# Substitutions in a minibinder against a DinB-like protein

The target is a DinB-like domain-containing protein from Bacillales.

Target sequence: MRDFIFEHLDFVRNQTLNVIRQVSDAEAEMIPEGINNHIKWNAGHIYYTLESFAFVVNGEPAELPEAYQKLFRSGTKPREIEAAWPSMEEIIQHLEGQVRRIEERYAHRLQETVKSPYTTSKGLKLTTVEEFLSFCLYHEGMHFDKIKTILNRVTY

Starting binder sequence: MSELERQAQELADQIERLAARFREAVARNDPEDALPELIGADLQLLQLEVGDVLAELHGPRDEYARRFKTAGGDEAPPDDIRRLVAEYRAAQ

Predicted structure:
């Protein structure tokens, strides 16, 4: 029996993918007035954050291209980055494979205590693999909504 | 009201502490450290809450309420959030 967290991660990821698959590289790099980043940044950041929460926090090997840290980690500013961005196709390929890799690693290890537990400022204790993955459902949802907001602004 | 004002100031204090931790974690530049991402996600939630409290205190069109909500939706860089907190406090 498959654990629900993996079904839920797939569901959320598919919602993101359904939106971004139709976005051109040009549209993905547009930053609307009043917004601090673009669709490509949000897509890469979704990948980067889940990879960090699933693998880095537990000391497991992660698939984080070195360039992605400078482009997509928390705190980066697309307006200040002059490096070449990866294509949306490349980012989408990473996003398409990520949940499967997480499930392959953790299908029987969801209750494992991670190496770097964290308690949020509001007191939510993140201790197990499953708890960190569960938080990323919320995190991706926020960035999914931002992607749709940006897409609406760049289309209309 | 003073209770909403106290809540807004407490959230601002939490943001300042987290931003300081963020800067230290980034300065270490450790690829095996997830702390910048953990703090970034944490800050995103706090800034949204500040925006909600300020909207209740001053109205939904308040400049700071809107800016905190926009920053939270964008996951603004922590230095920008710290600057916004400082601007809010100076305006009080």
């Amino acid at each position: 029996m498959r654990d629900f967290i993996f079904e839920h991660l797939d569901f959320v990821r598919n919602q993101t993918l359904n939106v971004i698959r139709q976005v051109s590289d040009a549209e993905a790099e547009m930053i609307p007035e009043g917004i601090n980043n673009h669709i490509k940044w949000n897509a890469g950041h979704i990948y980067y954050t889940l990879e960090s929460f699933a693998f880095v926090v537990n000391g497991e090997p992660a698939e984080l291209p070195e360039a992605y840290q400078k482009l997509f980690r928390s705190g980066t500013k697309p307006r200040e980055i002059e490096a070449a961005w990866p294509s949306m196709e490349e980012i989408i390929q990473h996003l398409e494979g990520q949940v499967r890799r997480i499930e392959e690693r953790y299908a029987h290890r969801l209750q494992e205590t991670v190496k770097s537990p964290y308690t949020t400022s509001k007191g939510l204790k993140l201790t197990t693999v499953e708890e960190f993955l569960s938080f990323c459902l919320y995190h991706e949802g926020m960035h999914f909504d931002k992607i749709k907001t940006i897409l609406n602004r760049v289309t209309y | 009201m003073s209770e909403l004002e106290r809540q807004a100031q407490e959230l601002a204090d939490q943001i300042e502490r987290l931003a300081a931790r963020f800067r230290e974690a980034v300065a270490r530049n450790d690829p095996e450290d997830a702390l910048p991402e953990l703090i970034g996600a944490d800050l995103q939630l706090l800034q949204l809450e500040v925006g909600d409290v300020l909207a209740e205190l001053h109205g939904p069109r308040d400049e700071y309420a809107r800016r905190f909500k926009t920053a939270g939706g964008d996951e603004a860089p922590p230095d920008d959030i710290r600057r916004l907190v400082a601007e809010y406090r100076a305006a009080q």

Every structure and every change in binding here is a computed prediction, not a measurement.

## Candidate 1

Q: Binder Val26 lies against target Arg73, Leu46 rests on target Ser121 and Lys122, and Glu49 forms a salt bridge with that lysine. What comes of phenylalanine in place of Val26, histidine in place of Leu46 and aspartate in place of Glu49?

A: The candidate ranks far worse and cannot be placed reliably on the target. The shorter aspartate may miss the lysine, but any of the substitutions could be responsible.

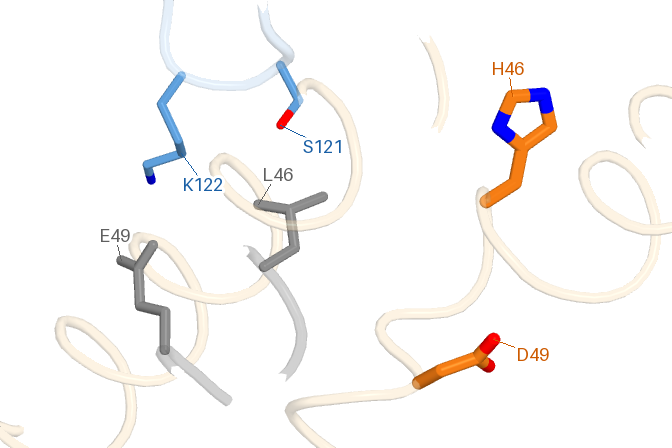
Binder His46 and Asp49 overlaid on the parent pose near target Ser121 and Lys122, with old side chains gray, new ones orange and target residues blue. These views use one predicted model apiece and draw its polar contacts as dashes; some don't hold up in repeat predictions, and the text doesn't count them.

## Candidate 2

Q: Binder Asp74 contacts target Ile35, hydrogen-bonds to Asn36 and Asn37, and pairs with Lys146. How does glutamate in place of Asp74 fare?

A: It ranks about the same. Glu74 only grazes target Asn36, while binder Ile39 settles against target Tyr118. The aspartate's contacts appear dispensable here.

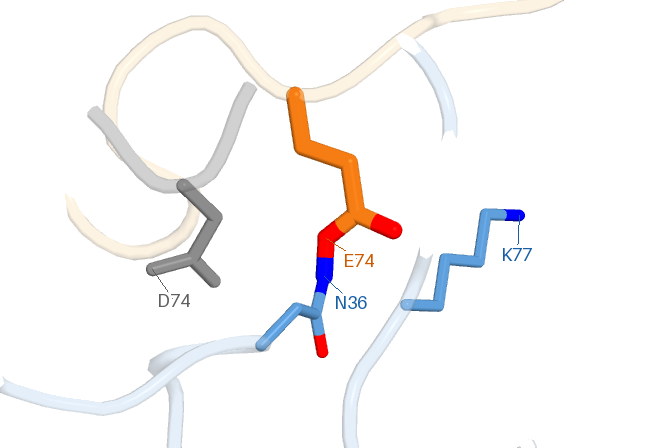
Glutamate in place of binder Asp74, near target Asn36 and Lys77.

## Candidate 3

Q: Binder Phe22 rests on target Ser74, Pro36 brushes that serine, and Gln44 meets target Met142. What happens with isoleucine in place of Phe22, serine in place of Pro36 and arginine in place of Gln44?

A: This is expected to be a much weaker binder, and its placement is uncertain. A long, charged arginine may fit poorly beside the nonpolar methionine, though its effect is not isolated.

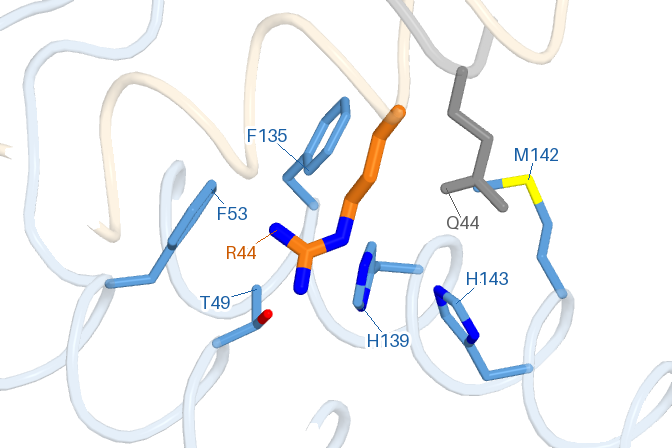
Binder Arg44 overlaid on the parent pose near target Phe135, His139, Met142 and His143.

## Candidate 4

Q: Binder Glu37 lies among target Tyr48, Ser52 and Arg73 and hydrogen-bonds to the Ser74 backbone. Binder Asp42 hydrogen-bonds to target Tyr118 and Ser121, which binder Leu18 skims. What about lysine in place of Leu18, methionine in place of Glu37 and alanine in place of Asp42?

A: The combination is computed to be strongly unfavorable, with no trustworthy complex. Removing two carboxylates that accept hydrogen bonds is a plausible cause, but the lysine may contribute.

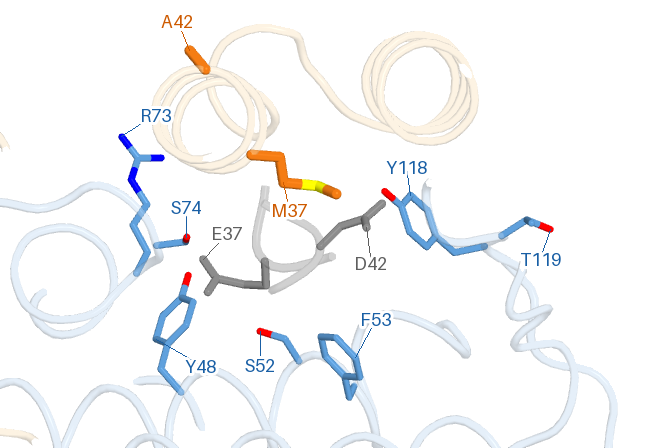
Binder Met37 and Ala42 overlaid on the parent pose near target Tyr48, Ser74 and Tyr118.

## Candidate 5

Q: Binder Leu46, in the second helix, leans on target Ser121 and Lys122. What does proline in place of Leu46 do?

A: It ranks far worse, and the binding arrangement is unclear. Proline lacks the backbone hydrogen-bond donor a helix needs, so it probably distorts the helix carrying much of the interface.

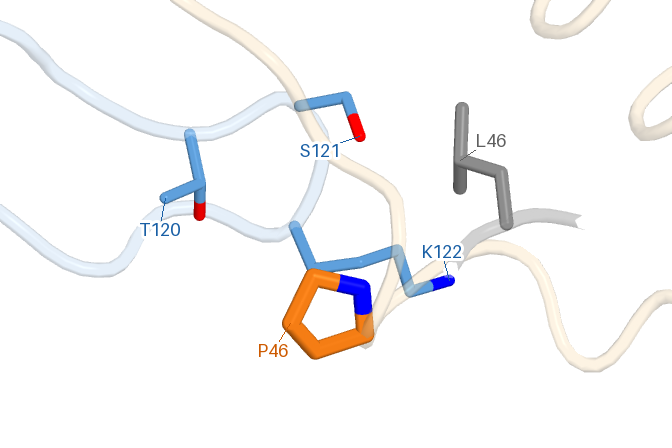
Binder Pro46 overlaid on the parent pose near target Thr120, Ser121 and Lys122.

## Candidate 6

Q: Binder Glu32 grazes target Val56, Asp74 engages target Lys146 and the Asn36 loop, and Pro77 rests on target Gly75 and Lys77. What follows from aspartate in place of Glu32, glutamate in place of Asp74 and glycine in place of Pro77?

A: The ranking hardly moves. Glu74 keeps only the salt bridge, and Gly77 makes no lasting contact. New contacts may compensate: binder Ile39 with target Tyr118, and binder Glu75 with target Asn36.

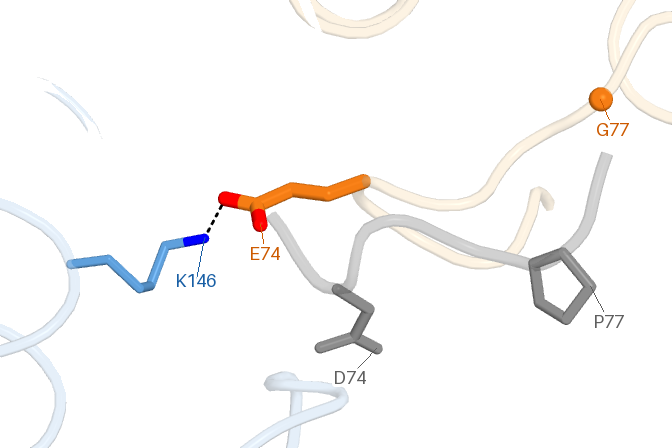
Glutamate and glycine in place of binder Asp74 and Pro77, with target Lys146.

## Candidate 7

Q: Binder Asn29, Ile39 and Gly73 lightly contact target Gln69, Tyr118 and Lys146, respectively. What is the effect of aspartate in place of Asn29, leucine in place of Ile39 and aspartate in place of Gly73?

A: A much weaker binder is expected, with no dependable placement. Such marginal contacts do not explain the result.

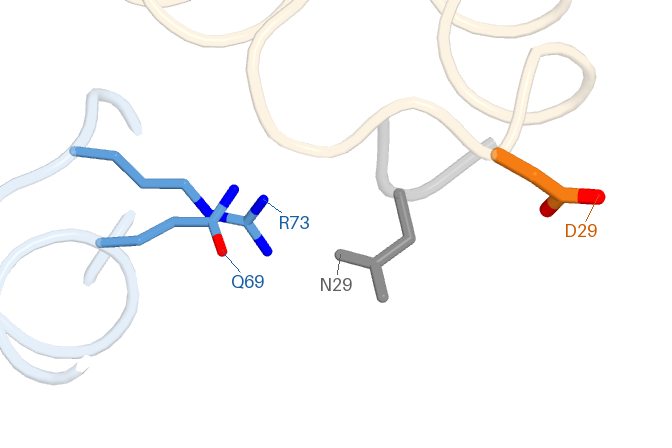
Binder Asp29 overlaid on the parent pose near target Gln69 and Arg73.

## Candidate 8

Q: Glu75, in a binder loop, hydrogen-bonds to target His45, Ser74 and His143. How does glutamine in place of Glu75 compare?

A: It ranks better and becomes the parent sequence. Gln75 keeps the hydrogen bonds to target His45 and Ser74 and meets Trp41, while binder Asp74 adds a hydrogen bond to target Asn36. A neutral amide can both donate and accept hydrogen bonds, and may be easier than a charge to bury among these rings.

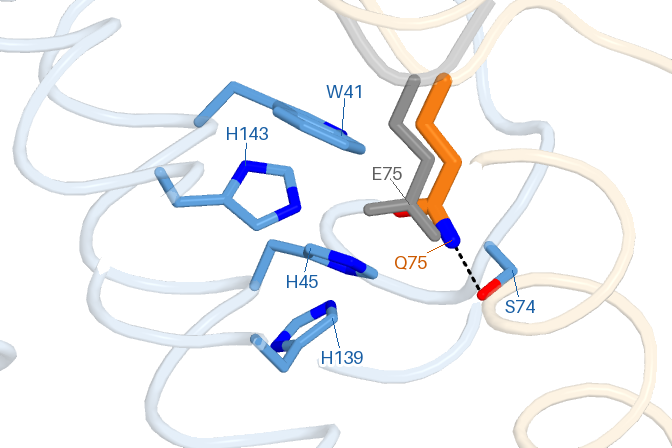
Glutamine in place of binder Glu75, among target Trp41, His45, Ser74, His139 and His143.

## Candidate 9

Q: Binder Asp33 skims target Val56, Leu38 sits against target Phe53, Tyr118 and Phe132, and binder Val50 has no regular target partner. What comes of glutamate in place of Asp33, valine in place of Leu38 and leucine in place of Val50?

A: The set is computed to be favorable, and all three enter the parent sequence. Val38 keeps target Phe53 and Tyr118, while Glu33 and Leu50 gain no contacts. Binder Ala34 reaches target Ser52 and binder Ile39 reaches target Tyr118, although binder Asp74 loses its bond to the target Asn36 backbone. The smaller valine may let the helix sit closer, but no single substitution can be credited.

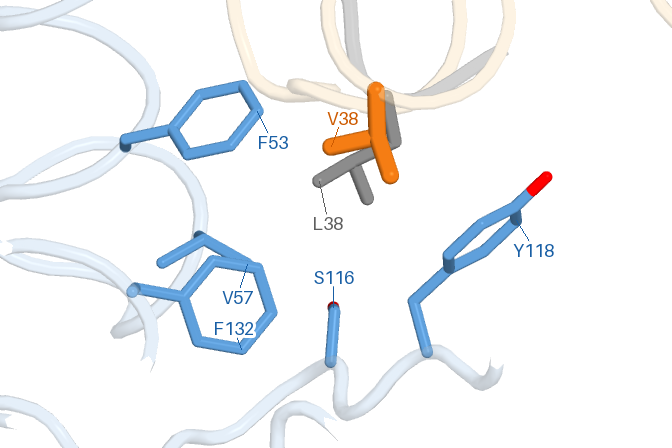
Valine in place of binder Leu38, near target Phe53, Tyr118 and Phe132.

## Candidate 10

Q: Binder Leu18 brushes target Tyr118 and Ser121, binder Glu32 grazes target Val56, and Asp80 pairs with target Lys77. What happens with lysine in place of Leu18, leucine in place of Glu32 and asparagine in place of Asp80?

A: The candidate ranks far worse. Lys18 gains a hydrogen bond to target Tyr118, but Asn80 loses the salt bridge. That loss, or a charge where leucine may support the binder's fold, could outweigh the gain.

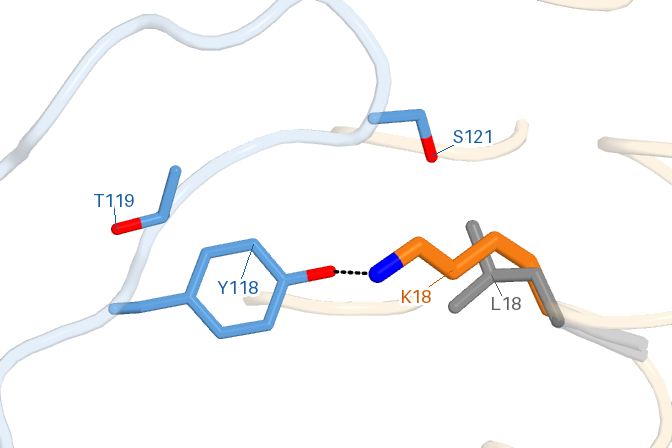
Lysine in place of binder Leu18, near target Tyr118, Thr119 and Ser121.

## Candidate 11

Q: Binder Glu33 skims target Val56, Glu37 hydrogen-bonds to the target Ser74 backbone, and Leu45 lies on target Phe135, Tyr138 and Met142. What about aspartate in place of Glu33, valine in place of Glu37 and tyrosine in place of Leu45?

A: Together they are computed to be highly unfavorable. Val37 adds contacts with target Thr49 and Phe53 but loses the hydrogen bond, and Tyr45 keeps leucine's neighbors. The missing bond or crowding by the tyrosine may be responsible.

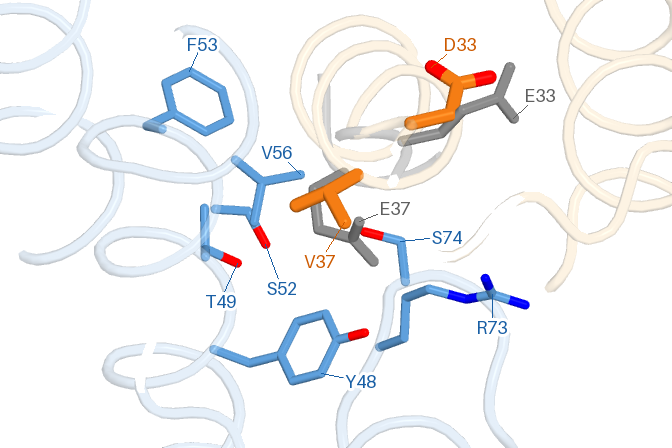
Valine and aspartate in place of binder Glu37 and Glu33, near target Tyr48, Phe53, Val56 and Ser74.

## Candidate 12

Q: Pro77, in a binder loop, rests on target Gly75 and Lys77. How does alanine in place of Pro77 fare?

A: It is expected to be a far weaker binder. Ala77 keeps both partners, but binder Asp74 loses target Asn36, and binder Gln75 trades target Trp41 for Asn37. The loop may have shifted. Glycine is tolerated here in candidate 6, so proline's value seems to depend on the surrounding sequence.

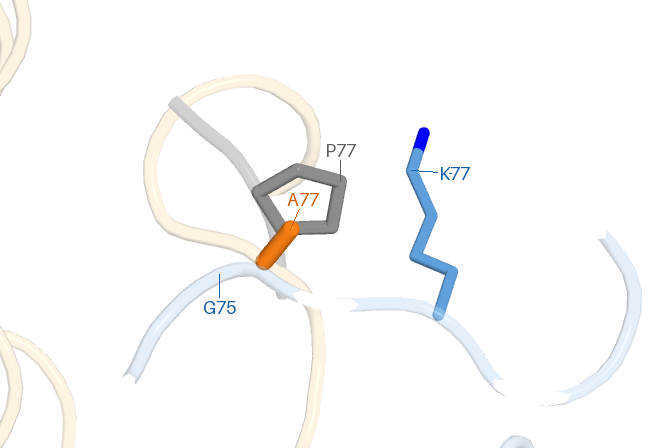
Alanine in place of binder Pro77, beside target Gly75 and Lys77.

## Candidate 13

Q: Binder Ala34 nestles against target Ser52, Val56 and Val57. What does phenylalanine in place of Ala34 do?

A: It ranks far worse. Phe34 keeps target Val57 but exchanges Ser52 and Val56 for Ser116 and Phe132, and binder Gln75 loses its packing against target His45. The ring is probably too large for this close approach of two helices.

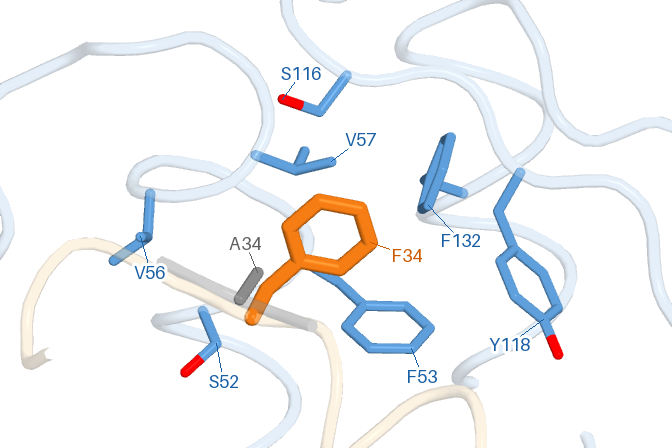
Phenylalanine in place of binder Ala34, among target Ser52, Val56, Val57, Ser116 and Phe132.

## Candidate 14

Q: Binder Glu32 just reaches target Val56 from a loop. What follows from leucine in place of Glu32 alone?

A: The substitution is computed to be roughly neutral. Leu32 stays peripheral, and the backbone of binder Asn29 gains a hydrogen bond to target Gln69. This suggests that candidate 10 suffers from Lys18, Asn80 or both.

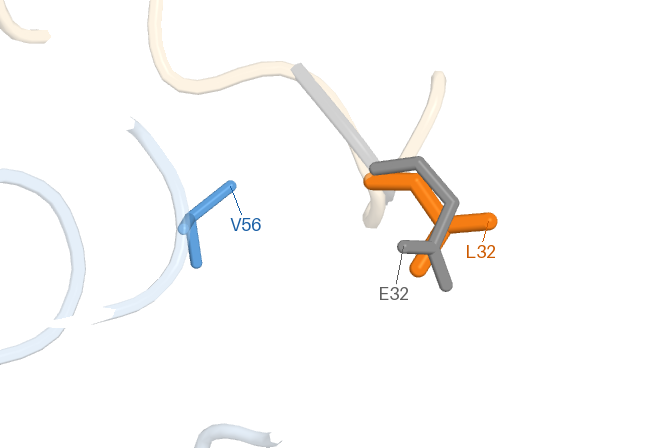
Leucine in place of binder Glu32, beside target Val56.

## Candidate 15

Q: Binder Leu45 covers target Phe135, Tyr138 and Met142. How does phenylalanine in place of Leu45 compare?

A: A weaker binder is expected. Phe45 keeps the aromatic partners but loses target Met142. Together with the tyrosine in candidate 11, this suggests that branched leucine fits the patch better than a flat ring.

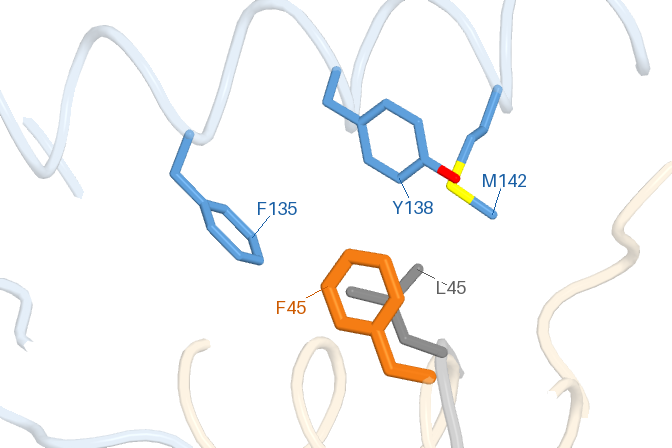
Phenylalanine in place of binder Leu45, near target Phe135, Tyr138 and Met142.

## Candidate 16

Q: Binder Asp42 contacts target Thr120 and hydrogen-bonds to Tyr118 and to the side chain and backbone of Ser121. What is the effect of lysine in place of Asp42?

A: The candidate ranks far worse, and no reliable complex emerges. Lysine is longer and its charged tip cannot accept hydrogen bonds, so it likely dismantles this network, as alanine may in candidate 4.

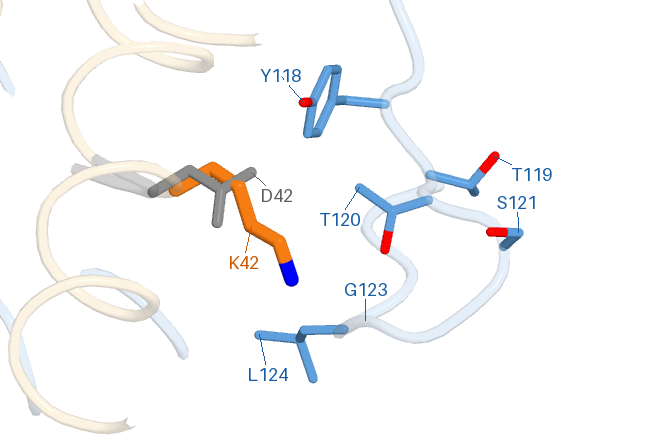
Lysine in place of binder Asp42, near target Tyr118, Thr120 and Ser121.

## Candidate 17

Q: Binder Pro31 lightly contacts target Val56 and Gln69. What happens with tyrosine in place of Pro31?

A: This is computed to be unfavorable. Tyr31 only brushes target Val56, so the contacts explain little. Proline may help shape the loop leading into the second helix.

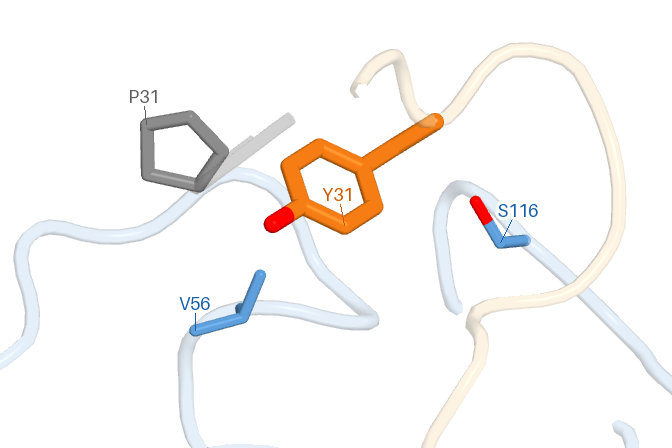
Tyrosine in place of binder Pro31, near target Val56 and Ser116.

## What the target wants from a binder

Candidate 9 is the best overall and ranks far better than the start. It carries glutamate in place of Asp33, valine in place of Leu38, leucine in place of Val50 and glutamine in place of Glu75.

Final binder sequence: MSELERQAQELADQIERLAARFREAVARNDPEEALPEVIGADLQLLQLELGDVLAELHGPRDEYARRFKTAGGDQAPPDDIRRLVAEYRAAQ

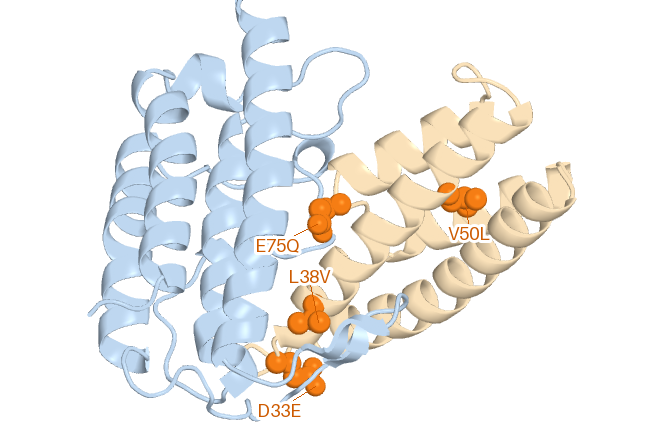
The final complex, with the target pale blue, the binder pale orange and the substituted side chains as orange spheres.

The predictions favor an interface carried by the binder's second helix, with modestly sized nonpolar side chains: Ala34 against target Val56 and Val57, Val38 against target Phe53 and Tyr118, and Leu45 against target Phe135, Tyr138 and Met142. They also favor hydrogen-bond acceptors on that helix, with Asp42 facing target Tyr118 and Ser121 and, less certainly, Glu37 facing the target Ser74 backbone.

Beyond the helix, they favor neutral Gln75 by target Trp41 and His45, with binder Pro77 nearby. The salt bridges from binder Glu49 and Asp80 to target Lys122 and Lys77 seem worth keeping, though neither is tested alone. Binder position 32 tolerates leucine, and position 74 accepts either acid in the starting sequence. The predictions argue against aromatic rings at binder positions 31, 34 and 45, lysine at 42, proline at 46 and alanine at 77.